# A minibinder against a Melissococcus plutonius PTS EIIB type-3 domain-containing protein

Target sequence: MTTIYIYPKANVGLRGVAIGLDHKGLSLQKFSTTLKNKLENYIHSSCRKDIYVDVCDGSQSPEELLEKEEALVLISPYLKKEVKEKLPQIVLLTEDEFFSVSLDRIYRLIDNL

Starting binder, 71 residues: GPSPYDFTKADVYEYLSDEVKAVAQANPNYELDFMYDEDDGKIYLYAFIMDGDEVVKYQKFEVVDGRLIPA

Co-folded model of the target and the binder:
Amino acid sequence: MTTIYIYPKANVGLRGVAIGLDHKGLSLQKFSTTLKNKLENYIHSSCRKDIYVDVCDGSQSPEELLEKEEALVLISPYLKKEVKEKLPQIVLLTEDEFFSVSLDRIYRLIDNL
Amino acid sequence: GPSPYDFTKADVYEYLSDEVKAVAQANPNYELDFMYDEDDGKIYLYAFIMDGDEVVKYQKFEVVDGRLIPA
Repeated sequence: MTTIYIYPKANVGLRGVAIGLDHKGLSLQKFSTTLKNKLENYIHSSCRKDIYVDVCDGSQSPEELLEKEEALVLISPYLKKEVKEKLPQIVLLTEDEFFSVSLDRIYRLIDNL
Repeated sequence: GPSPYDFTKADVYEYLSDEVKAVAQANPNYELDFMYDEDDGKIYLYAFIMDGDEVVKYQKFEVVDGRLIPA
């Protein structure tokens, strides 16, 4: 059993900035939900029932998530500066991947779980 | 002076690259939307060509002195 975590925002003090100031239809939550749904659809169409997808709230670090369970952590490109360790289970998304424009690399990672 | 957040959809459309404009024009159901982001004291604008909730194409800009500069 493996959990794929979408890690859209760290729990950072005053520097945690919301995207979507002037357009109510676009937000980090909407992009994260769209990405989650596409990954779930891929997992379902691949007949994988031991893989789960979750959008995390940033209360646990990527390293803490990996200590607790078998996981793949997909990090928002906007948290690039916050990624401290180079582990194969911690994957920095491109902007294309975060906006769900191109997911082939992520689908291949899921295939190899 | 003008706020960095004063762009309308019509304004943003005019700054799109020829490639992104071509995508916007390819289907009458596609809609332009955009959002702002702040990082390291800079203001960015992401223009999205949307098909419902799906992003078909996007272009990133920096907002500088009331203008959008490709980023």

The site combined hydrophobic target residues, including Leu21, Leu26, Phe31, Phe99 and Val101, with polar ones such as Lys30, Lys38, Tyr78, Lys81, Glu95 and Asp96. The binder faced it mainly with its first three β-strands. All structures and binding changes here were computed, not observed in an experiment.

## Strands 2 and 3 and the target's Phe99

The first mutant combined F34T and Y58I. Binder Phe34 had grazed target Leu26, while Tyr58 had lain against target Glu95, Asp96, Phe99 and Val101 and hydrogen-bonded to Asp96. With both mutations, the complex was predicted to be about as stable as before, so the starting design was kept. Thr34 made no lasting contact, Ile58 retained only Phe99 and Val101, and binder Tyr46 lost target Phe99. The Asp96 hydrogen bonds may have been dispensable, unless F34T offset their loss.

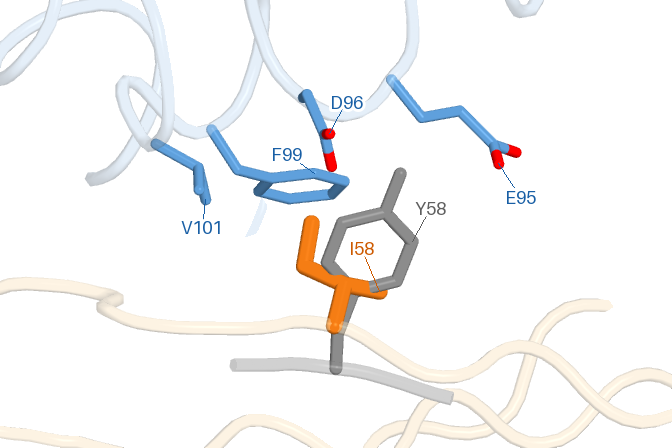
Y58I beside target Glu95, Asp96, Phe99 and Val101, with the old side chain gray, the new one orange and target residues blue. Dashes in these pictures mark polar contacts in a single prediction; only those that persist from model to model count as bonds in the text.

Next came F48A with E54L. Binder Phe48 had nestled against target Leu26, Phe31 and Phe99, and Glu54 had formed a salt bridge with target Lys38. For a binder carrying both, predicted affinity fell sharply. No reliable binding geometry emerged. Removing a ring from a hydrophobic patch and a charge from an ion pair could each have contributed.

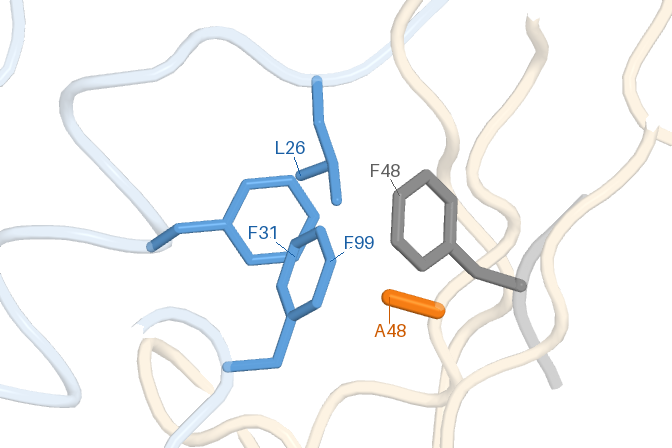
F48A with target Leu26, Phe31 and Phe99.

V55W and K60H changed strand 3, where binder Val55 had touched target Phe31 and Val101, and Lys60 had paired with target Glu95. Modelled affinity dropped steeply, and the binder could not be placed with confidence. Tryptophan may have been too bulky for valine's space, and mostly neutral histidine is a poor substitute in a salt bridge.

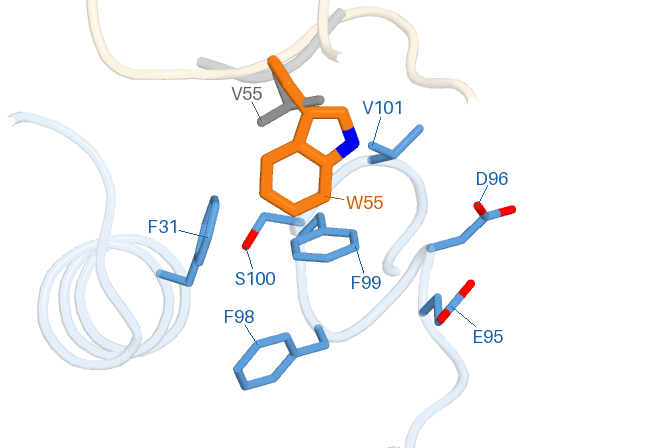
V55W laid onto the earlier design's pose, near target Phe31, Phe99 and Val101.

Another mutant joined E38L, Y46F and F48Y. Binder Glu38 had brushed target Val17, Tyr46 had hydrogen-bonded to target Tyr78 and Glu95 while contacting Phe99, and Phe48 had occupied its hydrophobic patch. Against the starting design, the trio was predicted to bind far worse, with no dependable pose. Plausibly, one hydroxyl was removed where it had partners and another added among nonpolar groups, though neither change was isolated.

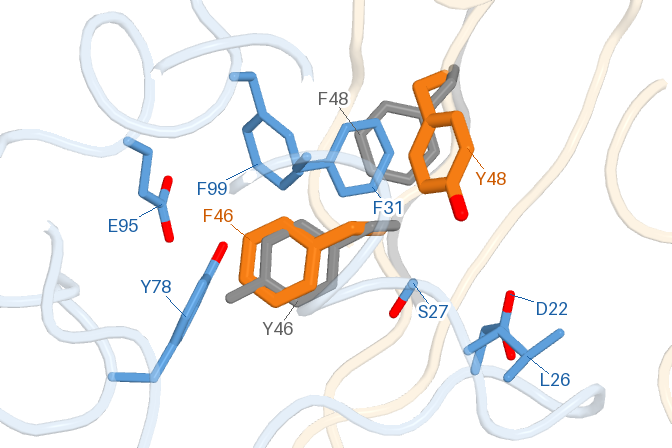
Y46F and F48Y with target Leu26, Phe31, Tyr78, Glu95 and Phe99.

F48H alone replaced the binder ring lying against target Leu26, Phe31 and Phe99. The prediction classed this mutant as strongly affinity-reducing, and again its placement was uncertain. Histidine is smaller and more polar than phenylalanine, which suggested that a flat ring was not enough for this greasy surface.

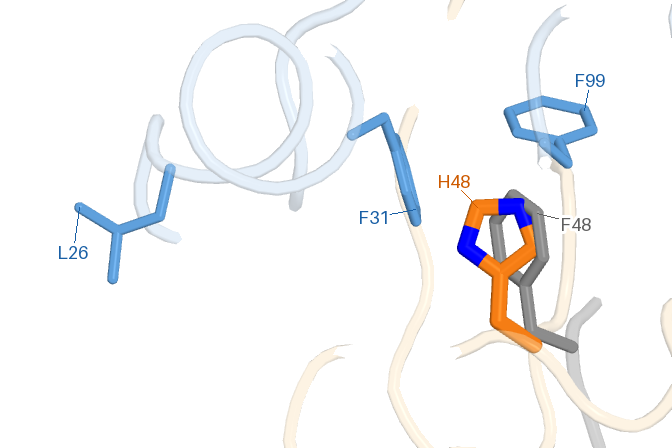
F48H with target Leu26, Phe31 and Phe99.

## Strand 1 and the neighboring hydrophobic face

D33I was paired with R67E. Binder Asp33 had rested on target Leu26, and Arg67, on strand 4, had no persistent target contact. The computed verdict was stabilizing for binding, making this the best design so far. Ile33 still touched Leu26, and Glu67 stayed out of the interface. A nonpolar neighbor may have suited the leucine in this pose, but the charge reversal could also have mattered.

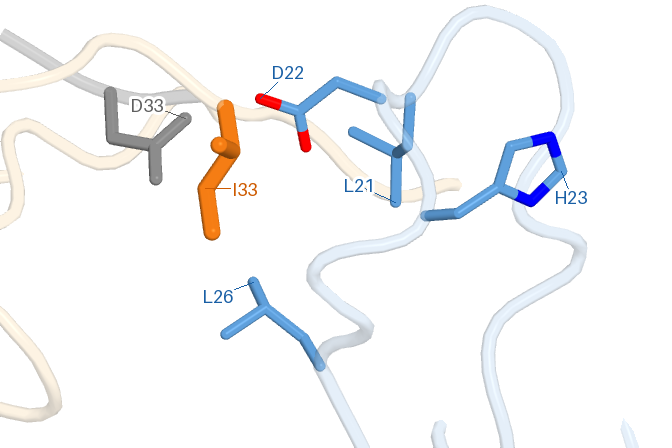
D33I near target Leu21, Asp22, His23 and Leu26.

On that background, F34I replaced a binder phenylalanine that now leaned on target Leu21. Once the binder acquired it, the modelled complex was more stable, and the mutation was carried forward. Ile34 had no consistent target contact, so the contacts did not explain the gain. Isoleucine's preference for β-strands was one possibility.

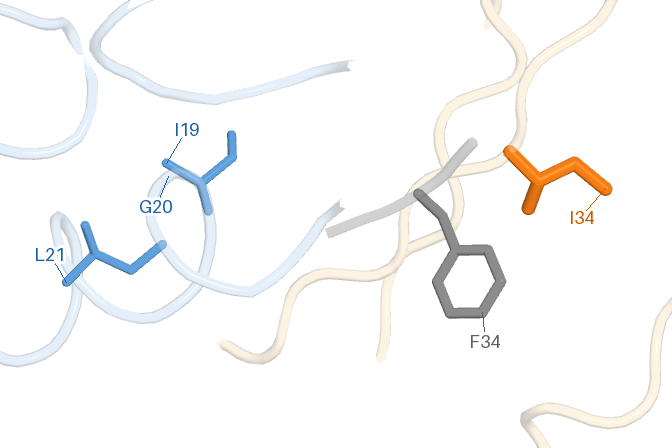
F34I near target Ile19, Gly20 and Leu21.

F48L altered the binder ring that, in the best design so far, touched target Phe31 and Phe99. With leucine there, expected affinity fell. Leu48 reached both phenylalanines, and new contacts appeared from binder Asp39 to target Lys81, Val55 to Phe99, and Tyr58 to Glu95. More contacts thus did not mean a better design. Leucine probably fitted the aromatic pair less well than a flat nonpolar ring.

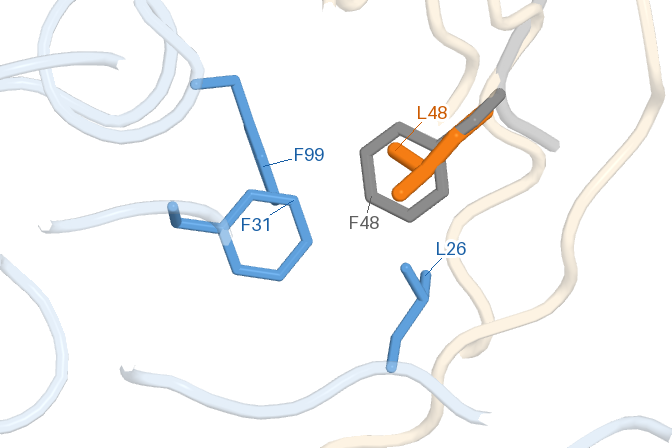
F48L with target Leu26, Phe31 and Phe99.

M35F came with K60R. Binder Met35 had contacted target His23 and Phe31, and Lys60 had bridged to target Glu95. So modified, the binder lost much of its predicted affinity. Phe35 met target Leu26, Ser27 and Phe31, Arg60 kept the salt bridge, and binder Tyr46 no longer packed against Glu95. A rigid ring may have fitted worse than flexible methionine, or the larger arginine may have disturbed Tyr46.

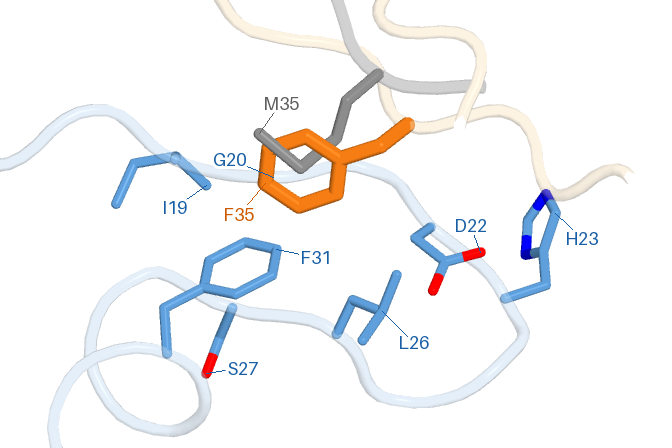
M35F among target His23, Leu26, Ser27 and Phe31.

D39Q and F48I followed. Binder Asp39 had formed a salt bridge with target Arg15, and Phe48 had touched target Phe31 and Phe99. Compared with the best design so far, this mutant was computed to bind far worse, and no convincing pose was found. Glutamine lacked the charge, and branched isoleucine was probably a poor stand-in for the ring.

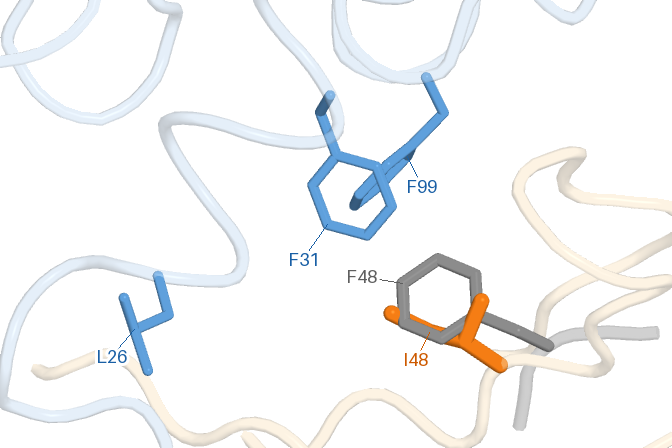
F48I with target Leu26, Phe31 and Phe99.

Y36D and Y58M replaced a pair of binder tyrosines. Tyr36 had skimmed target Ala18 and His23, while Tyr58 had hydrogen-bonded to target Asp96 and covered Phe99 and Val101. The mutant was classed as strongly affinity-reducing in the prediction. Asp36 sat against target Ile19, Met58 kept only Phe99, and binder Tyr46 lost its packing on target Glu95. Since Y58I had been tolerated alongside F34T, the lost hydrogen bonds seemed an incomplete explanation. A charge beside Ile19, or losing Val101, may have counted too.

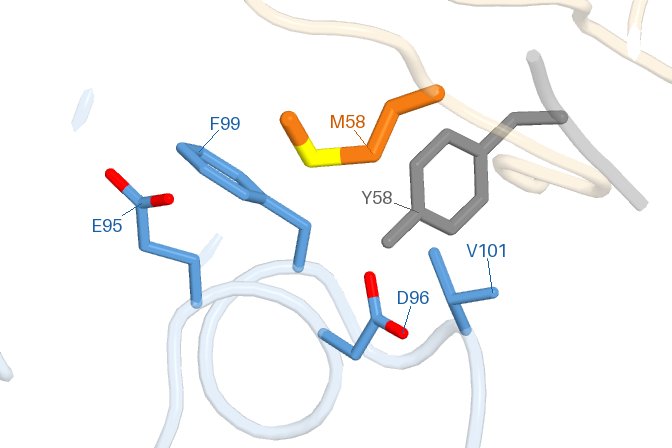
Y58M with target Glu95, Asp96, Phe99 and Val101.

## Position 37 and the surface around the target's Tyr78

I33D, restoring the original aspartate, was combined with D37K. Binder Ile33 had touched target Leu26, and Asp37 had paired with target Arg15. The pair was predicted to stabilize binding and became the best design so far. The binder shifted, leaving Asp33 without a regular contact and Lys37 against target Leu26 and Tyr78. Binder Tyr5 and Tyr36 gained backbone hydrogen bonds with target Lys24, which Tyr36 also leaned on. Lysine's long aliphatic stem may have favored the new seating, and Ile33 was evidently not required there.

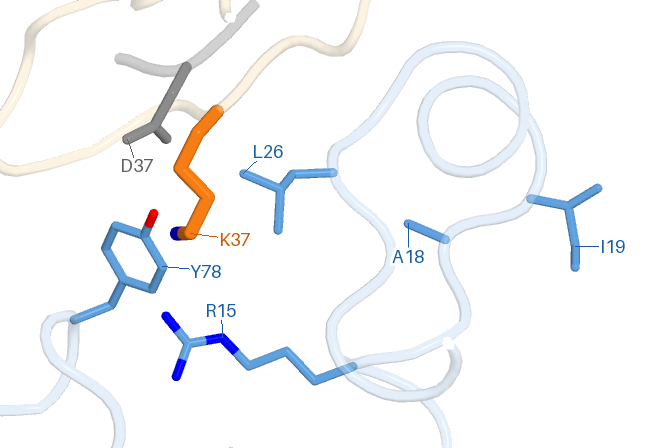
D37K near target Arg15, Ile19, Leu26 and Tyr78.

F7Q, K37L and E54D were then made together. Binder Phe7 had no stable target contact, Lys37 had lain on target Leu26 and Tyr78, and Glu54 had bridged to target Lys38. With these mutations the complex was expected to be more stable, and all were kept. The pose moved again, placing Leu37 against target Lys9, Leu28 and Tyr78. Asp54 preserved the bridge, and Gln7 remained uninvolved. Binder Asp33 regained target Leu26 and Tyr5 settled against target Lys24 and Gly25, while the recent Lys24 hydrogen bonds and Tyr36's packing there disappeared. Leucine's nonpolar fit was a plausible cause, though it was not tested alone.

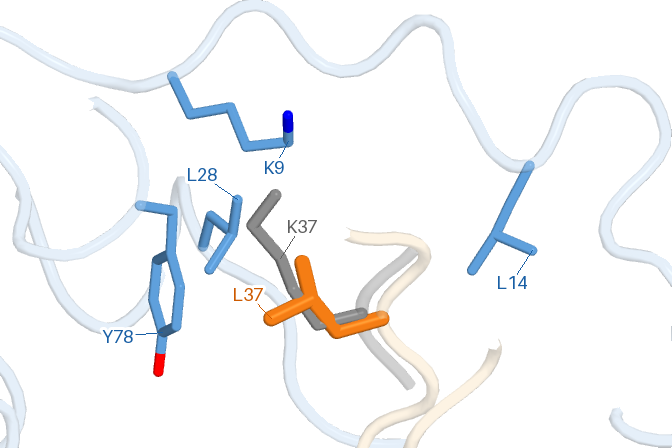
K37L, with the old binder laid onto the new pose, near target Lys9, Leu14, Leu28 and Tyr78.

D40N was tried with F48L. Binder Asp40 had formed a salt bridge with target Lys81, and Phe48 had contacted target Leu26, Phe31 and Phe99. Carrying both, the binder's predicted affinity fell a long way. Asn40 made only a hydrogen bond to Lys81, and Leu48 missed Leu26. Binder Val55 and Tyr58 gained contacts, but Tyr5 left target Lys24 and Gly25, and Ile34 left target Leu21. The missing charge may have compounded the cost seen earlier for F48L.

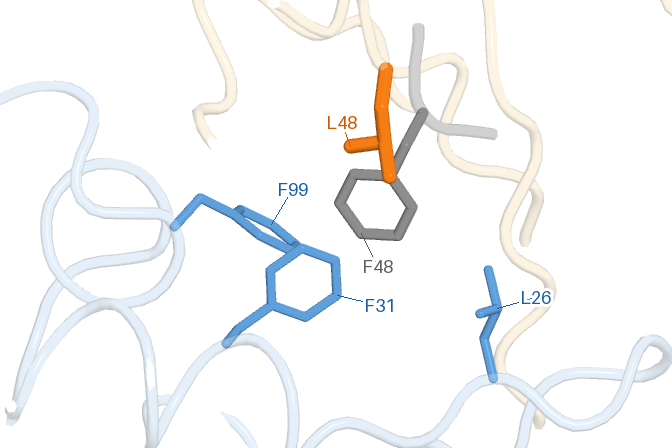
F48L beside target Leu26, Phe31 and Phe99.

Y46D changed only the binder tyrosine that had hydrogen-bonded to target Tyr78 and Glu95 and packed against them and Phe99. Computed affinity dropped heavily. Asp46 kept none of those interactions and brought a negative charge close to Glu95. Binder Ile34, Asp39 and Met50 also lost target Leu21, Tyr78 and Leu26, respectively. Repulsion and the missing ring probably both contributed.

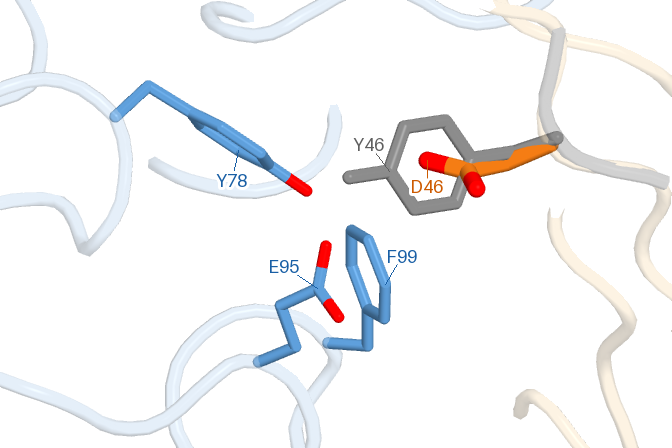
Y46D with target Tyr78, Glu95 and Phe99.

P4V, D33V and L37I made up another mutant. Binder Pro4 had just reached target Gly20, Asp33 had touched target Gly25 and Leu26, and Leu37 had met target Lys9, Leu28 and Tyr78. Versus the best design so far, it was predicted to bind worse. Val4 made no lasting contact, Val33 kept only Leu26, and Ile37 only Tyr78. Binder Lys60 gained packing on target Glu95, but Tyr5 lost Gly25, Met35 lost Phe99, and Ile34 lost its backbone hydrogen bond to Leu26. Branching close to the backbone at binder position 33 or 37 may have unsettled strand 1.

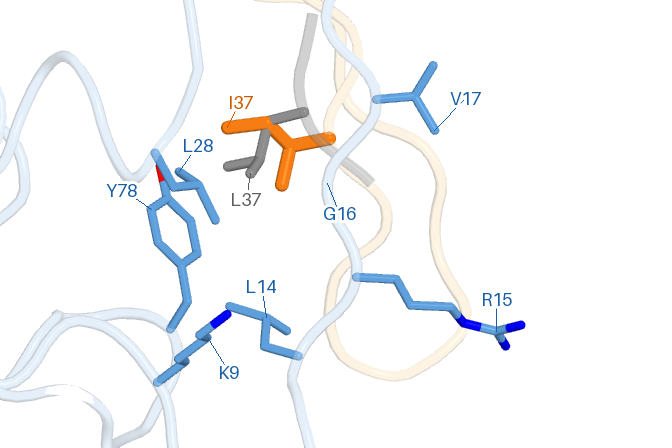
L37I near target Lys9, Leu28 and Tyr78.

## What this target wants from a binder

The overall best design carried F7Q, F34I, D37L, E54D and R67E. It was predicted to bind far better than the start, with a confidently modelled interface.

Final sequence: GPSPYDQTKADVYEYLSDEVKAVAQANPNYELDIMYLEDDGKIYLYAFIMDGDDVVKYQKFEVVDGELIPA

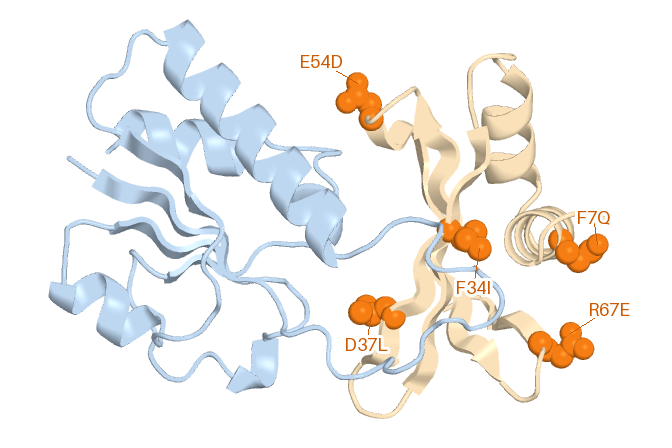
The final complex, with the target pale blue, the binder pale orange and side chains differing from the start as orange spheres.

The predictions most clearly favored binder Phe48 against target Leu26, Phe31 and Phe99, and binder Tyr46 against target Tyr78, Glu95 and Phe99. Every mutant that changed either fared worse. They also favored isoleucine over phenylalanine at binder position 34, which ended up touching target Leu21 and backbone-bonded to Leu26.

Evidence from combined mutations was less direct. It favored leucine at binder position 37, flexible methionine at 35 and compact valine at 55, with tyrosine or possibly isoleucine at 58 covering target Phe99 and Val101. Around the rim, the preferred design paired binder Asp40, Asp53 and Asp54 with target Lys81, Lys30 and Lys38, and binder Lys60 with target Glu95.

The predictions argued against polar or aliphatic replacements for binder Phe48 and against an acid at position 46, beside target Glu95. More tentatively, they discouraged bulky rings at binder positions 35 and 55 and removing the rim's charges.